# Nanobody designs against glycine cleavage system H protein

Target, glycine cleavage system H protein from unclassified Nitrosomonadales: MRTINELKFSQDHVWLAHIDSNKYHLGITDFAQDLLGDIVFVDIKLNVAIPPNSPLGIIESVKTASDIVSPANIKVIGLNPLIEKSPETINDKPYETWICEITLDSDVEIDNLLNYEHYLDLIKE

Starting nanobody (both chains numbered sequentially): QVQLVESGGGLVQAGGSLRLSCAASGSIDANAHLGWYRQAPGKQRELVAAILTNGSIKYADSVKGRFTLSRDNAKNTVYLQMNSLKPEDTAVYYCNVLLDKLYWGQGTQVTVSS

Co-folded model of the target and the binder:
Amino acid sequence: MRTINELKFSQDHVWLAHIDSNKYHLGITDFAQDLLGDIVFVDIKLNVAIPPNSPLGIIESVKTASDIVSPANIKVIGLNPLIEKSPETINDKPYETWICEITLDSDVEIDNLLNYEHYLDLIKE
Amino acid sequence: QVQLVESGGGLVQAGGSLRLSCAASGSIDANAHLGWYRQAPGKQRELVAAILTNGSIKYADSVKGRFTLSRDNAKNTVYLQMNSLKPEDTAVYYCNVLLDKLYWGQGTQVTVSS
């Protein structure tokens, strides 16, 4: 079981959690799910390489849509089946509900991501 | 830079039909996520229908069975066929596409009179 202090955060409100080897889980933050409102769909680009600052997918909520911006050179290798059945679980448990499993080319690509404390500083008004 | 232009809106009696078009100024990838959204006066924008990257189509519950989303890749255009229209379908309708970023059109007005 991982803690929020083990997560890495991007300026685009994406979090990464290390699983093993070069594999990570990717999700969105509590701040992001709150801005979106009730999530109805998540559509993720599967099996393609995605460069940093490019969309890996889109989240659709009852009130808006937002792209999910990749923080690194990644490939999405799997989707969380819970998201296909119950995407609203992201609203309830954003740090437990990973959206996709990804691979990174190198861990160096995420050295500049934020820890939770610095991420909280980012989202202050 | 991609520009999206919606057309086909207008005034229609309840029970009637309209066909909306979303034409892109540039090429759209055949697998691109495409969506139609609407915003009624005083309300938040909401999803109407979307084509996902795997080709499946999702509809909002309020429009299932009445609206049909399709695409014509040769014309670089997405269509929303709206049948059995109701006054609550009155809104500005927007299309979007996910390419190198999320692009939105400027909208077309649909007004359904009782």

Every structure and binding outcome here came from prediction, and nothing was measured.

## CDR3 around target Ile58, and CDR2 at target Asp43

The first variant made the change Leu98→Phe in the nanobody's CDR3, where the leucine packed against target Pro55, Gly57 and Ile58. It ranked lower than the starting design. No reliable bound structure emerged, so the cause was uncertain, but a rigid ring may have suited this shallow nonpolar patch less well than a branched side chain.

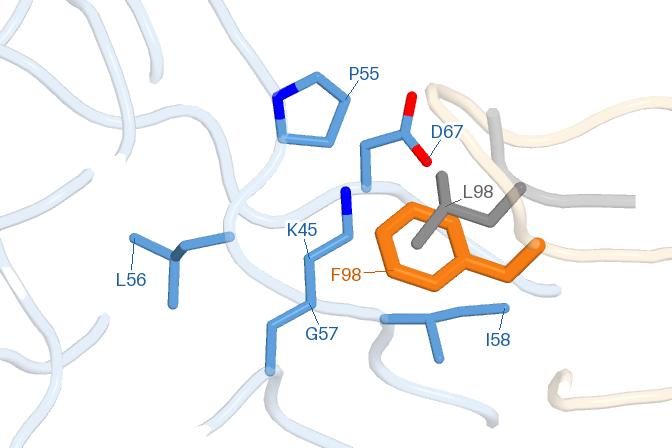
Leu98→Phe near target Pro55, Gly57 and Ile58, with the old side chain in gray, the new one in orange and target residues in blue. In every panel, a dashed line is a polar contact in that particular model; the description keeps to bonds found in a majority of the models.

Lys101→Arg altered a CDR3 residue that only grazed target Pro55 and Asp67. The change was predicted to be neutral and was not kept. Arginine stayed just as peripheral, which probably explained why exchanging one positive side chain for another mattered little, even though binder Leu102 picked up packing against target Ser66 and Asp67.

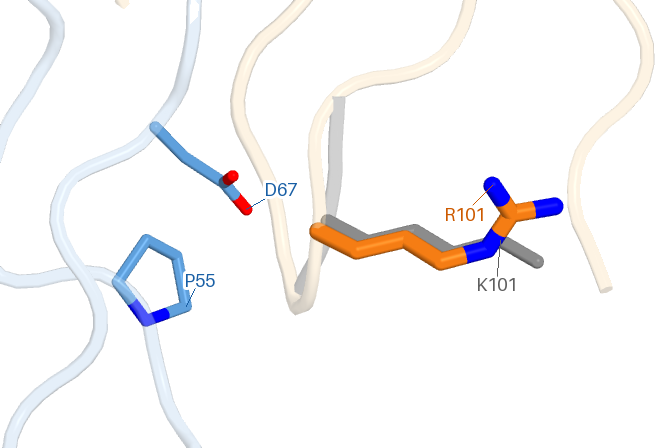
Lys101→Arg beside target Pro55 and Asp67.

Next came Thr53→Lys/Asn96→Arg. In CDR2, Thr53 packed on target Asp43 and hydrogen-bonded to it through both backbone and side chain, while Asn96 in CDR3 lightly touched target Ala65. Predicted affinity was much lower. The model could not place the binder with confidence. Positive charges might seem suited to an acidic target, but either long side chain could have crowded the interface.

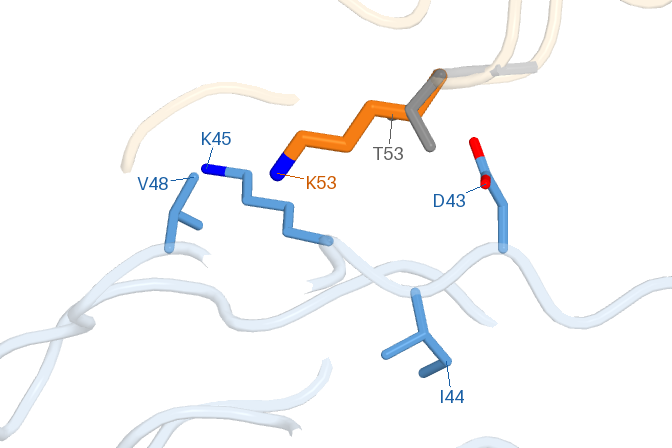
Thr53→Lys, laid onto the earlier design's pose, near target Asp43, Ile44 and Lys45.

Leu98→Tyr/Leu102→Arg replaced two CDR3 leucines that shared target Ile58, the first also contacting target Pro55 and Gly57 and the second target Ala65. The pair was predicted to be strongly deleterious, and it yielded no dependable pose. Bulkier, more polar groups plausibly disrupted the hydrophobic cover over Ile58, although their separate effects were unknown.

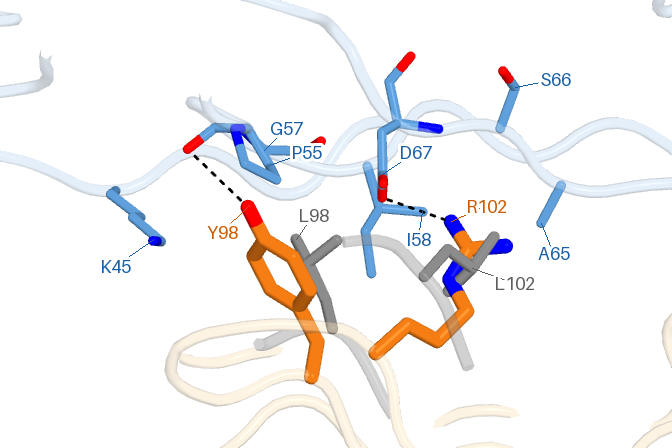
Leu98→Tyr/Leu102→Arg around target Pro55, Gly57, Ile58 and Ala65.

Leu98→Asn returned to the leucine lying over target Pro55, Gly57 and Ile58. This variant ranked far below the starting design, and its binding mode was unresolved. Asparagine resembles leucine in size but ends in a polar amide. Taken with the phenylalanine result, this suggested that the site needed both nonpolar character and a suitable shape.

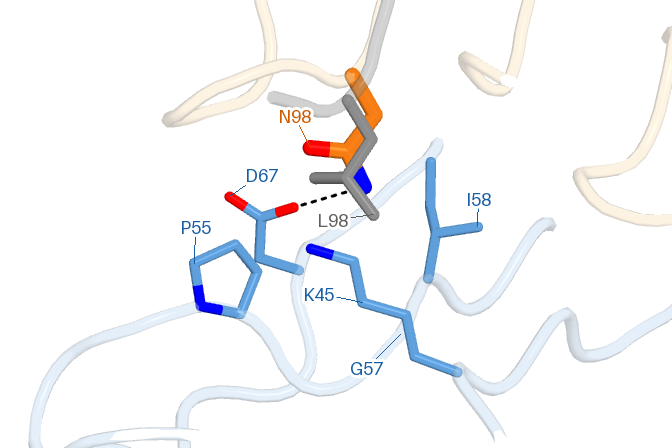
Leu98→Asn facing target Pro55, Gly57 and Ile58.

## CDR2 beside target Phe41, and CDR3 beside target Ala65

Leu52→Ala/Thr53→His changed neighboring CDR2 residues that both packed on target Asp43, with Thr53 also hydrogen-bonding to it. The variant ranked higher and became the working design. Ala52 contacted target Phe41 as well as Asp43, and His53 preserved both hydrogen bonds. Elsewhere, binder His33 gained packing and a hydrogen bond with target Glu60, binder Tyr37 bonded to the backbone of target Ser61, and binder Leu47 lost contact with Phe41. The binder seemed to have settled differently, though this variant alone could not divide the credit between its changes.

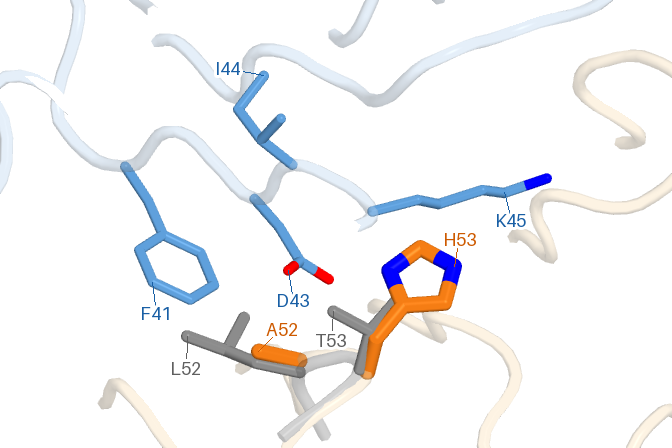
Leu52→Ala/Thr53→His against target Phe41, Asp43, Ile44 and Lys45.

In the new working design, Leu102 rested on target Ile58, Ala65 and Ser66. The change Leu102→Ser was predicted to be very harmful. There was no trustworthy complex to inspect, but a small polar serine would probably have left much of that surface uncovered.

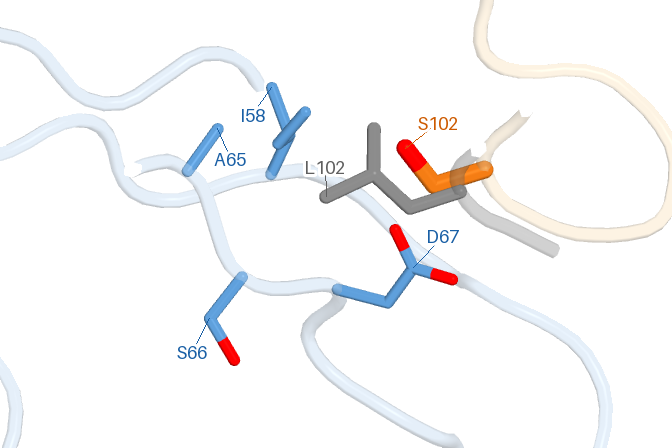
Leu102→Ser near target Ile58, Ala65, Ser66 and Asp67.

Ser56→Lys lengthened a CDR2 side chain that had made only glancing contact with target Phe41. Predicted affinity rose, and the change was carried forward. The lysine packed on Phe41 and formed a salt bridge with Glu84 in a target helix. It likely served two purposes, with its hydrocarbon stem lying on the ring and its charged tip reaching an acid too distant for serine.

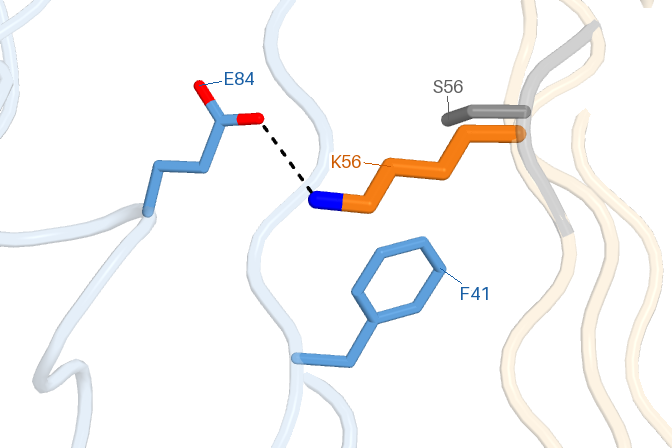
Ser56→Lys with target Phe41 and Glu84.

Asn96→Gln added one methylene to a CDR3 residue just within reach of target Glu60 and Ala65. It ranked below the working design. Glutamine brushed those residues and target Ile58 without forming a firm contact. Meanwhile, binder Arg45 lost hydrogen bonds to target Thr64 and the backbone of target Lys63, and the salt bridge from binder Lys56 to target Glu84 disappeared. The longer amide may have nudged the binder without adding a compensating bond.

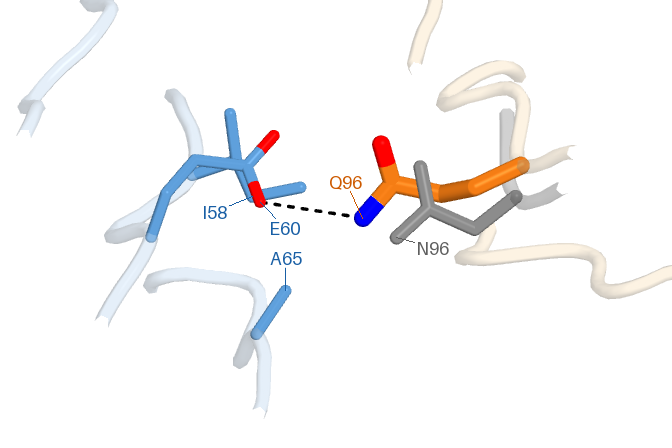
Asn96→Gln among target Ile58, Glu60 and Ala65.

Ala52→Leu restored the original residue where alanine packed on target Phe41 and Asp43, leaving His53 in place. The reversion was predicted to be strongly deleterious. Leucine touched the same two residues, but the binder's framework lost contacts: Tyr37 no longer bonded to target Ser61 or packed on target Lys63, and Arg45 lost its bond to the Lys63 backbone. Alanine's small size probably let the rest of the binder sit closer.

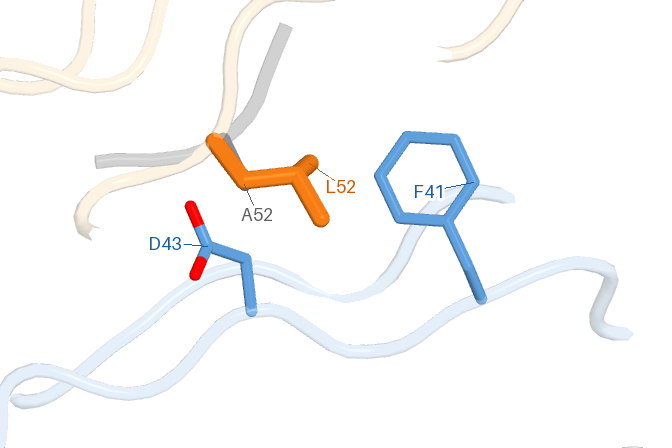
Ala52→Leu against target Phe41 and Asp43.

## CDR1 between the target's acids, and the loops on either side

His33, in CDR1, hydrogen-bonded to target Asp43 and Glu60 and packed on both, as well as on target Phe41 and Ile58. With His33→Lys, predicted affinity fell sharply and no confident arrangement was found. Lysine offered a complementary charge, but its single amino group probably could not replace a compact ring with two nitrogens positioned between the acids.

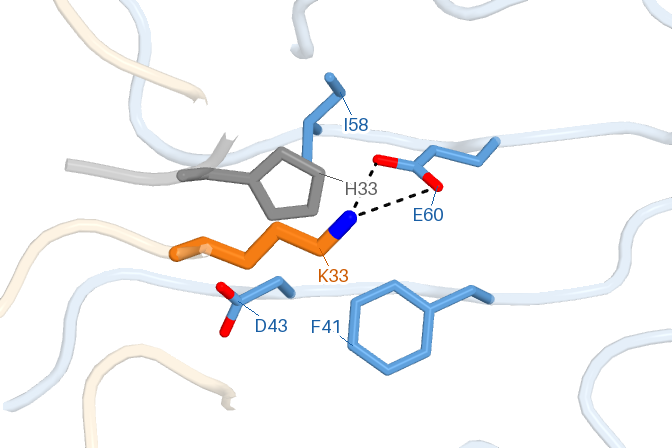
His33→Lys among target Phe41, Asp43, Ile58 and Glu60.

Lys56→Phe/Leu98→Phe replaced the lysine that engaged target Phe41 and Glu84, along with the leucine on target Pro55, Gly57 and Ile58. The variant ranked much lower. Phe56 still packed on Phe41 but could not form the salt bridge, while Phe98 kept the leucine's partners and added target Lys45. Binder Leu102 gained a backbone hydrogen bond to target Asp67, and binder Leu47 lost its packing on target Glu60. Both changes may have contributed, since one removed a charge pair and the other had already ranked lower alone.

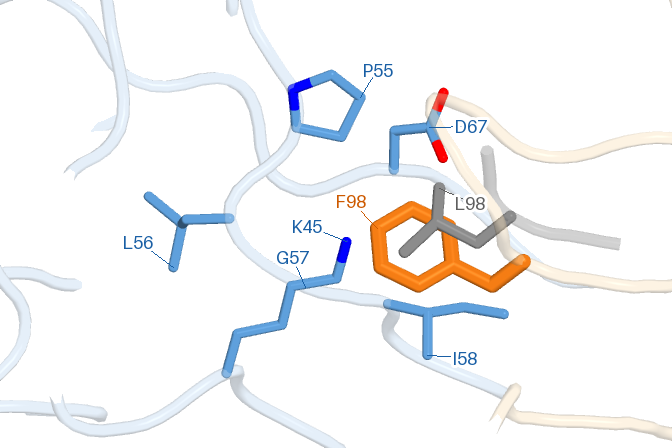
The Leu98→Phe change of this variant, near target Lys45, Pro55, Gly57 and Ile58.

His53→Thr reverted the other half of the CDR2 pair. The histidine made two hydrogen bonds to target Asp43 and packed on it and on target Lys45. This change was predicted to be highly harmful. Threonine retained the Asp43 interactions but did not reach Lys45, so the ring's wider coverage may have mattered, although that small difference hardly explained so large a drop. With the previous reversion, it indicated that the working design depended on both Ala52 and His53.

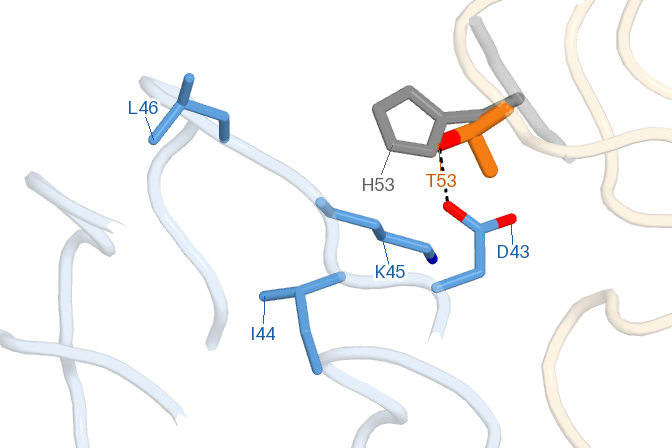
His53→Thr beside target Asp43, Ile44 and Lys45.

Leu99→Asp/Leu102→Thr involved two differently placed CDR3 leucines. Leu99 skimmed target Lys45 and Pro55, whereas Leu102 now packed across target Ile58, Ala65, Ser66 and Asp67. The variant ranked far lower and could not be docked convincingly. Shrinking Leu102 was the likelier cause, given the serine result, but the aspartate's effect was not isolated.

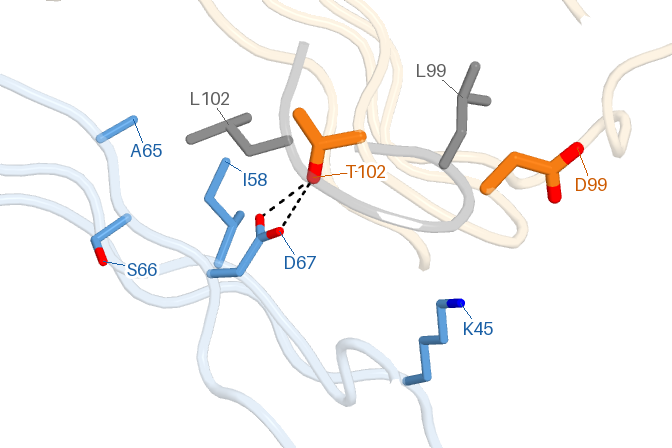
Leu99→Asp/Leu102→Thr near target Lys45, Ile58, Ala65 and Asp67.

## Around target Glu60 and Ala65

Gly35→His introduced a side chain at a CDR1 position that scarcely contacted target Glu60. Predicted affinity was far lower, and the pose was uncertain. Histidine can bond to a carboxylate, but there may have been no room for it here, with binder His33 and Tyr37 already surrounding that acid.

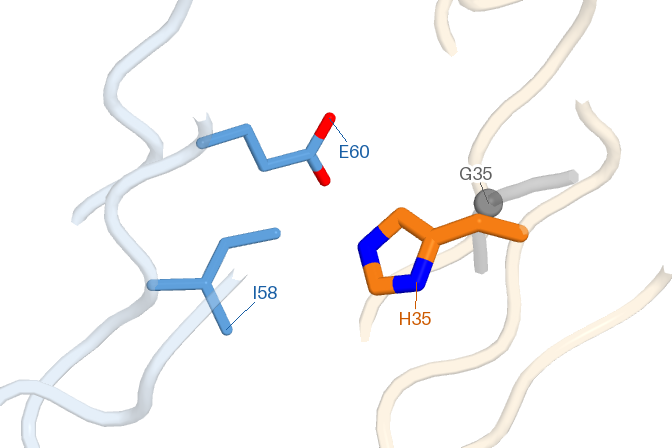
Gly35→His near target Ile58 and Glu60.

Ala50→Val/Asp100→Ile combined a change in CDR2, where alanine packed on target Phe41 and Glu60, with one in CDR3, where aspartate was at the fringe of target Pro55. Together they were predicted to be very deleterious. Both new residues kept the same partners, and binder Leu102 even gained a backbone hydrogen bond to target Asp67. The contacts did not explain the loss, though crowding by valine or an altered CDR3 conformation was possible.

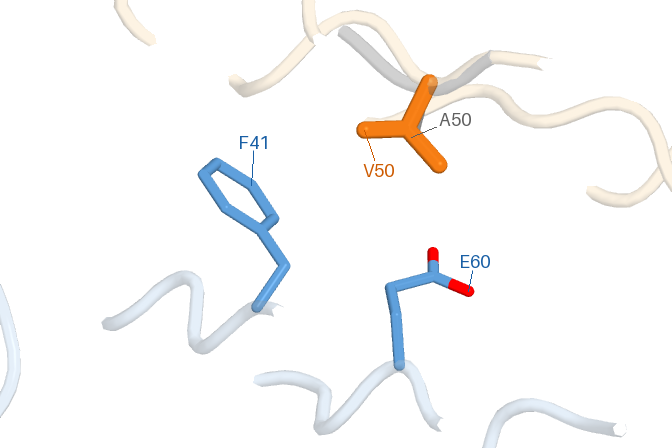
The Ala50→Val change of this variant, against target Phe41 and Glu60.

Asn96→His revisited the CDR3 asparagine that lay loosely beside target Glu60 and Ala65. The change was predicted to be beneficial and joined the working design. His96 formed a hydrogen bond to Glu60, while binder Tyr37 gave up its packing on that residue. The rigid ring apparently presented a donor in a way that neither asparagine nor glutamine had, without the length of the arginine tried earlier in a pair.

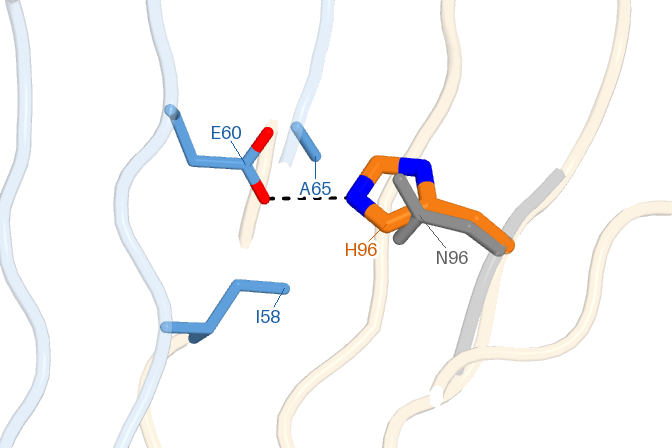
Asn96→His with target Ile58, Glu60 and Ala65.

Leu102→Asp put a negative charge in place of the leucine spanning target Ile58, Ala65, Ser66 and Asp67. It ranked far below the working design and produced no credible complex. Loss of nonpolar packing would fit every replacement tried at this position, and repulsion from Asp67 may have added to the cost.

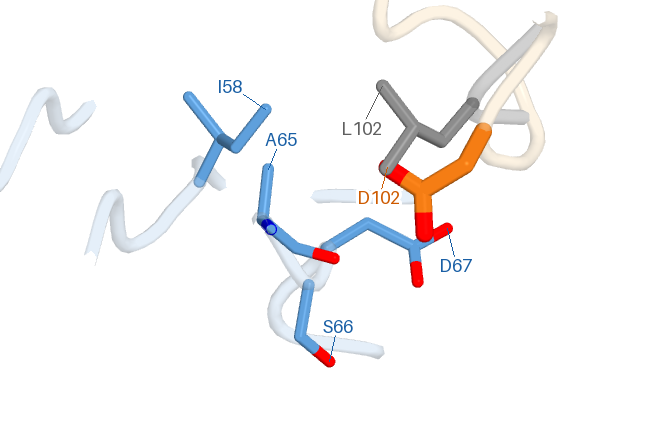
Leu102→Asp, laid onto the earlier design's pose, near target Ile58, Ala65, Ser66 and Asp67.

## The final design and what the target favored

The best design carried Leu52→Ala/Thr53→His/Ser56→Lys/Asn96→His. It ranked far higher than the starting nanobody, and its interface was predicted with confidence.

Final sequence: QVQLVESGGGLVQAGGSLRLSCAASGSIDANAHLGWYRQAPGKQRELVAAIAHNGKIKYADSVKGRFTLSRDNAKNTVYLQMNSLKPEDTAVYYCHVLLDKLYWGQGTQVTVSS

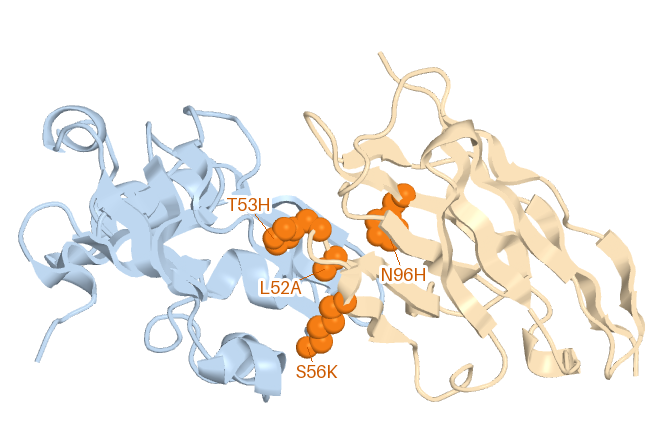
The whole final complex, with the target in pale blue, the binder in pale orange and side chains that differ from the start as orange spheres.

The predictions favored compact hydrogen-bonding rings at the target's two central acids. Binder His33 bridged Asp43 and Glu60, His96 added a bond to Glu60, and His53 bonded to Asp43 and to the backbone of target Ile44. Positive charge alone was not enough, as variants with lysine at 33, or lysine at 53 plus arginine at 96, ranked far lower. Lysine was favored at binder position 56, where it could reach target Glu84.

Over the nonpolar patch around target Ile58, the predictions favored leucine at both 98 and 102. Every variant with an aromatic, polar or charged replacement there ranked lower. Near target Phe41 and Glu60, they favored keeping the binder small, with alanine at 52, glycine at 35 and, less certainly, alanine at 50. The framework also contributed, notably Tyr37 against target Glu60, Ser61 and Lys63 through Ala65, although it was never varied. Overall, the models argued against adding bulk at the close-fitting center, putting polar groups on the Ile58 patch, or trading histidine for a longer charged side chain simply because an acid lay nearby.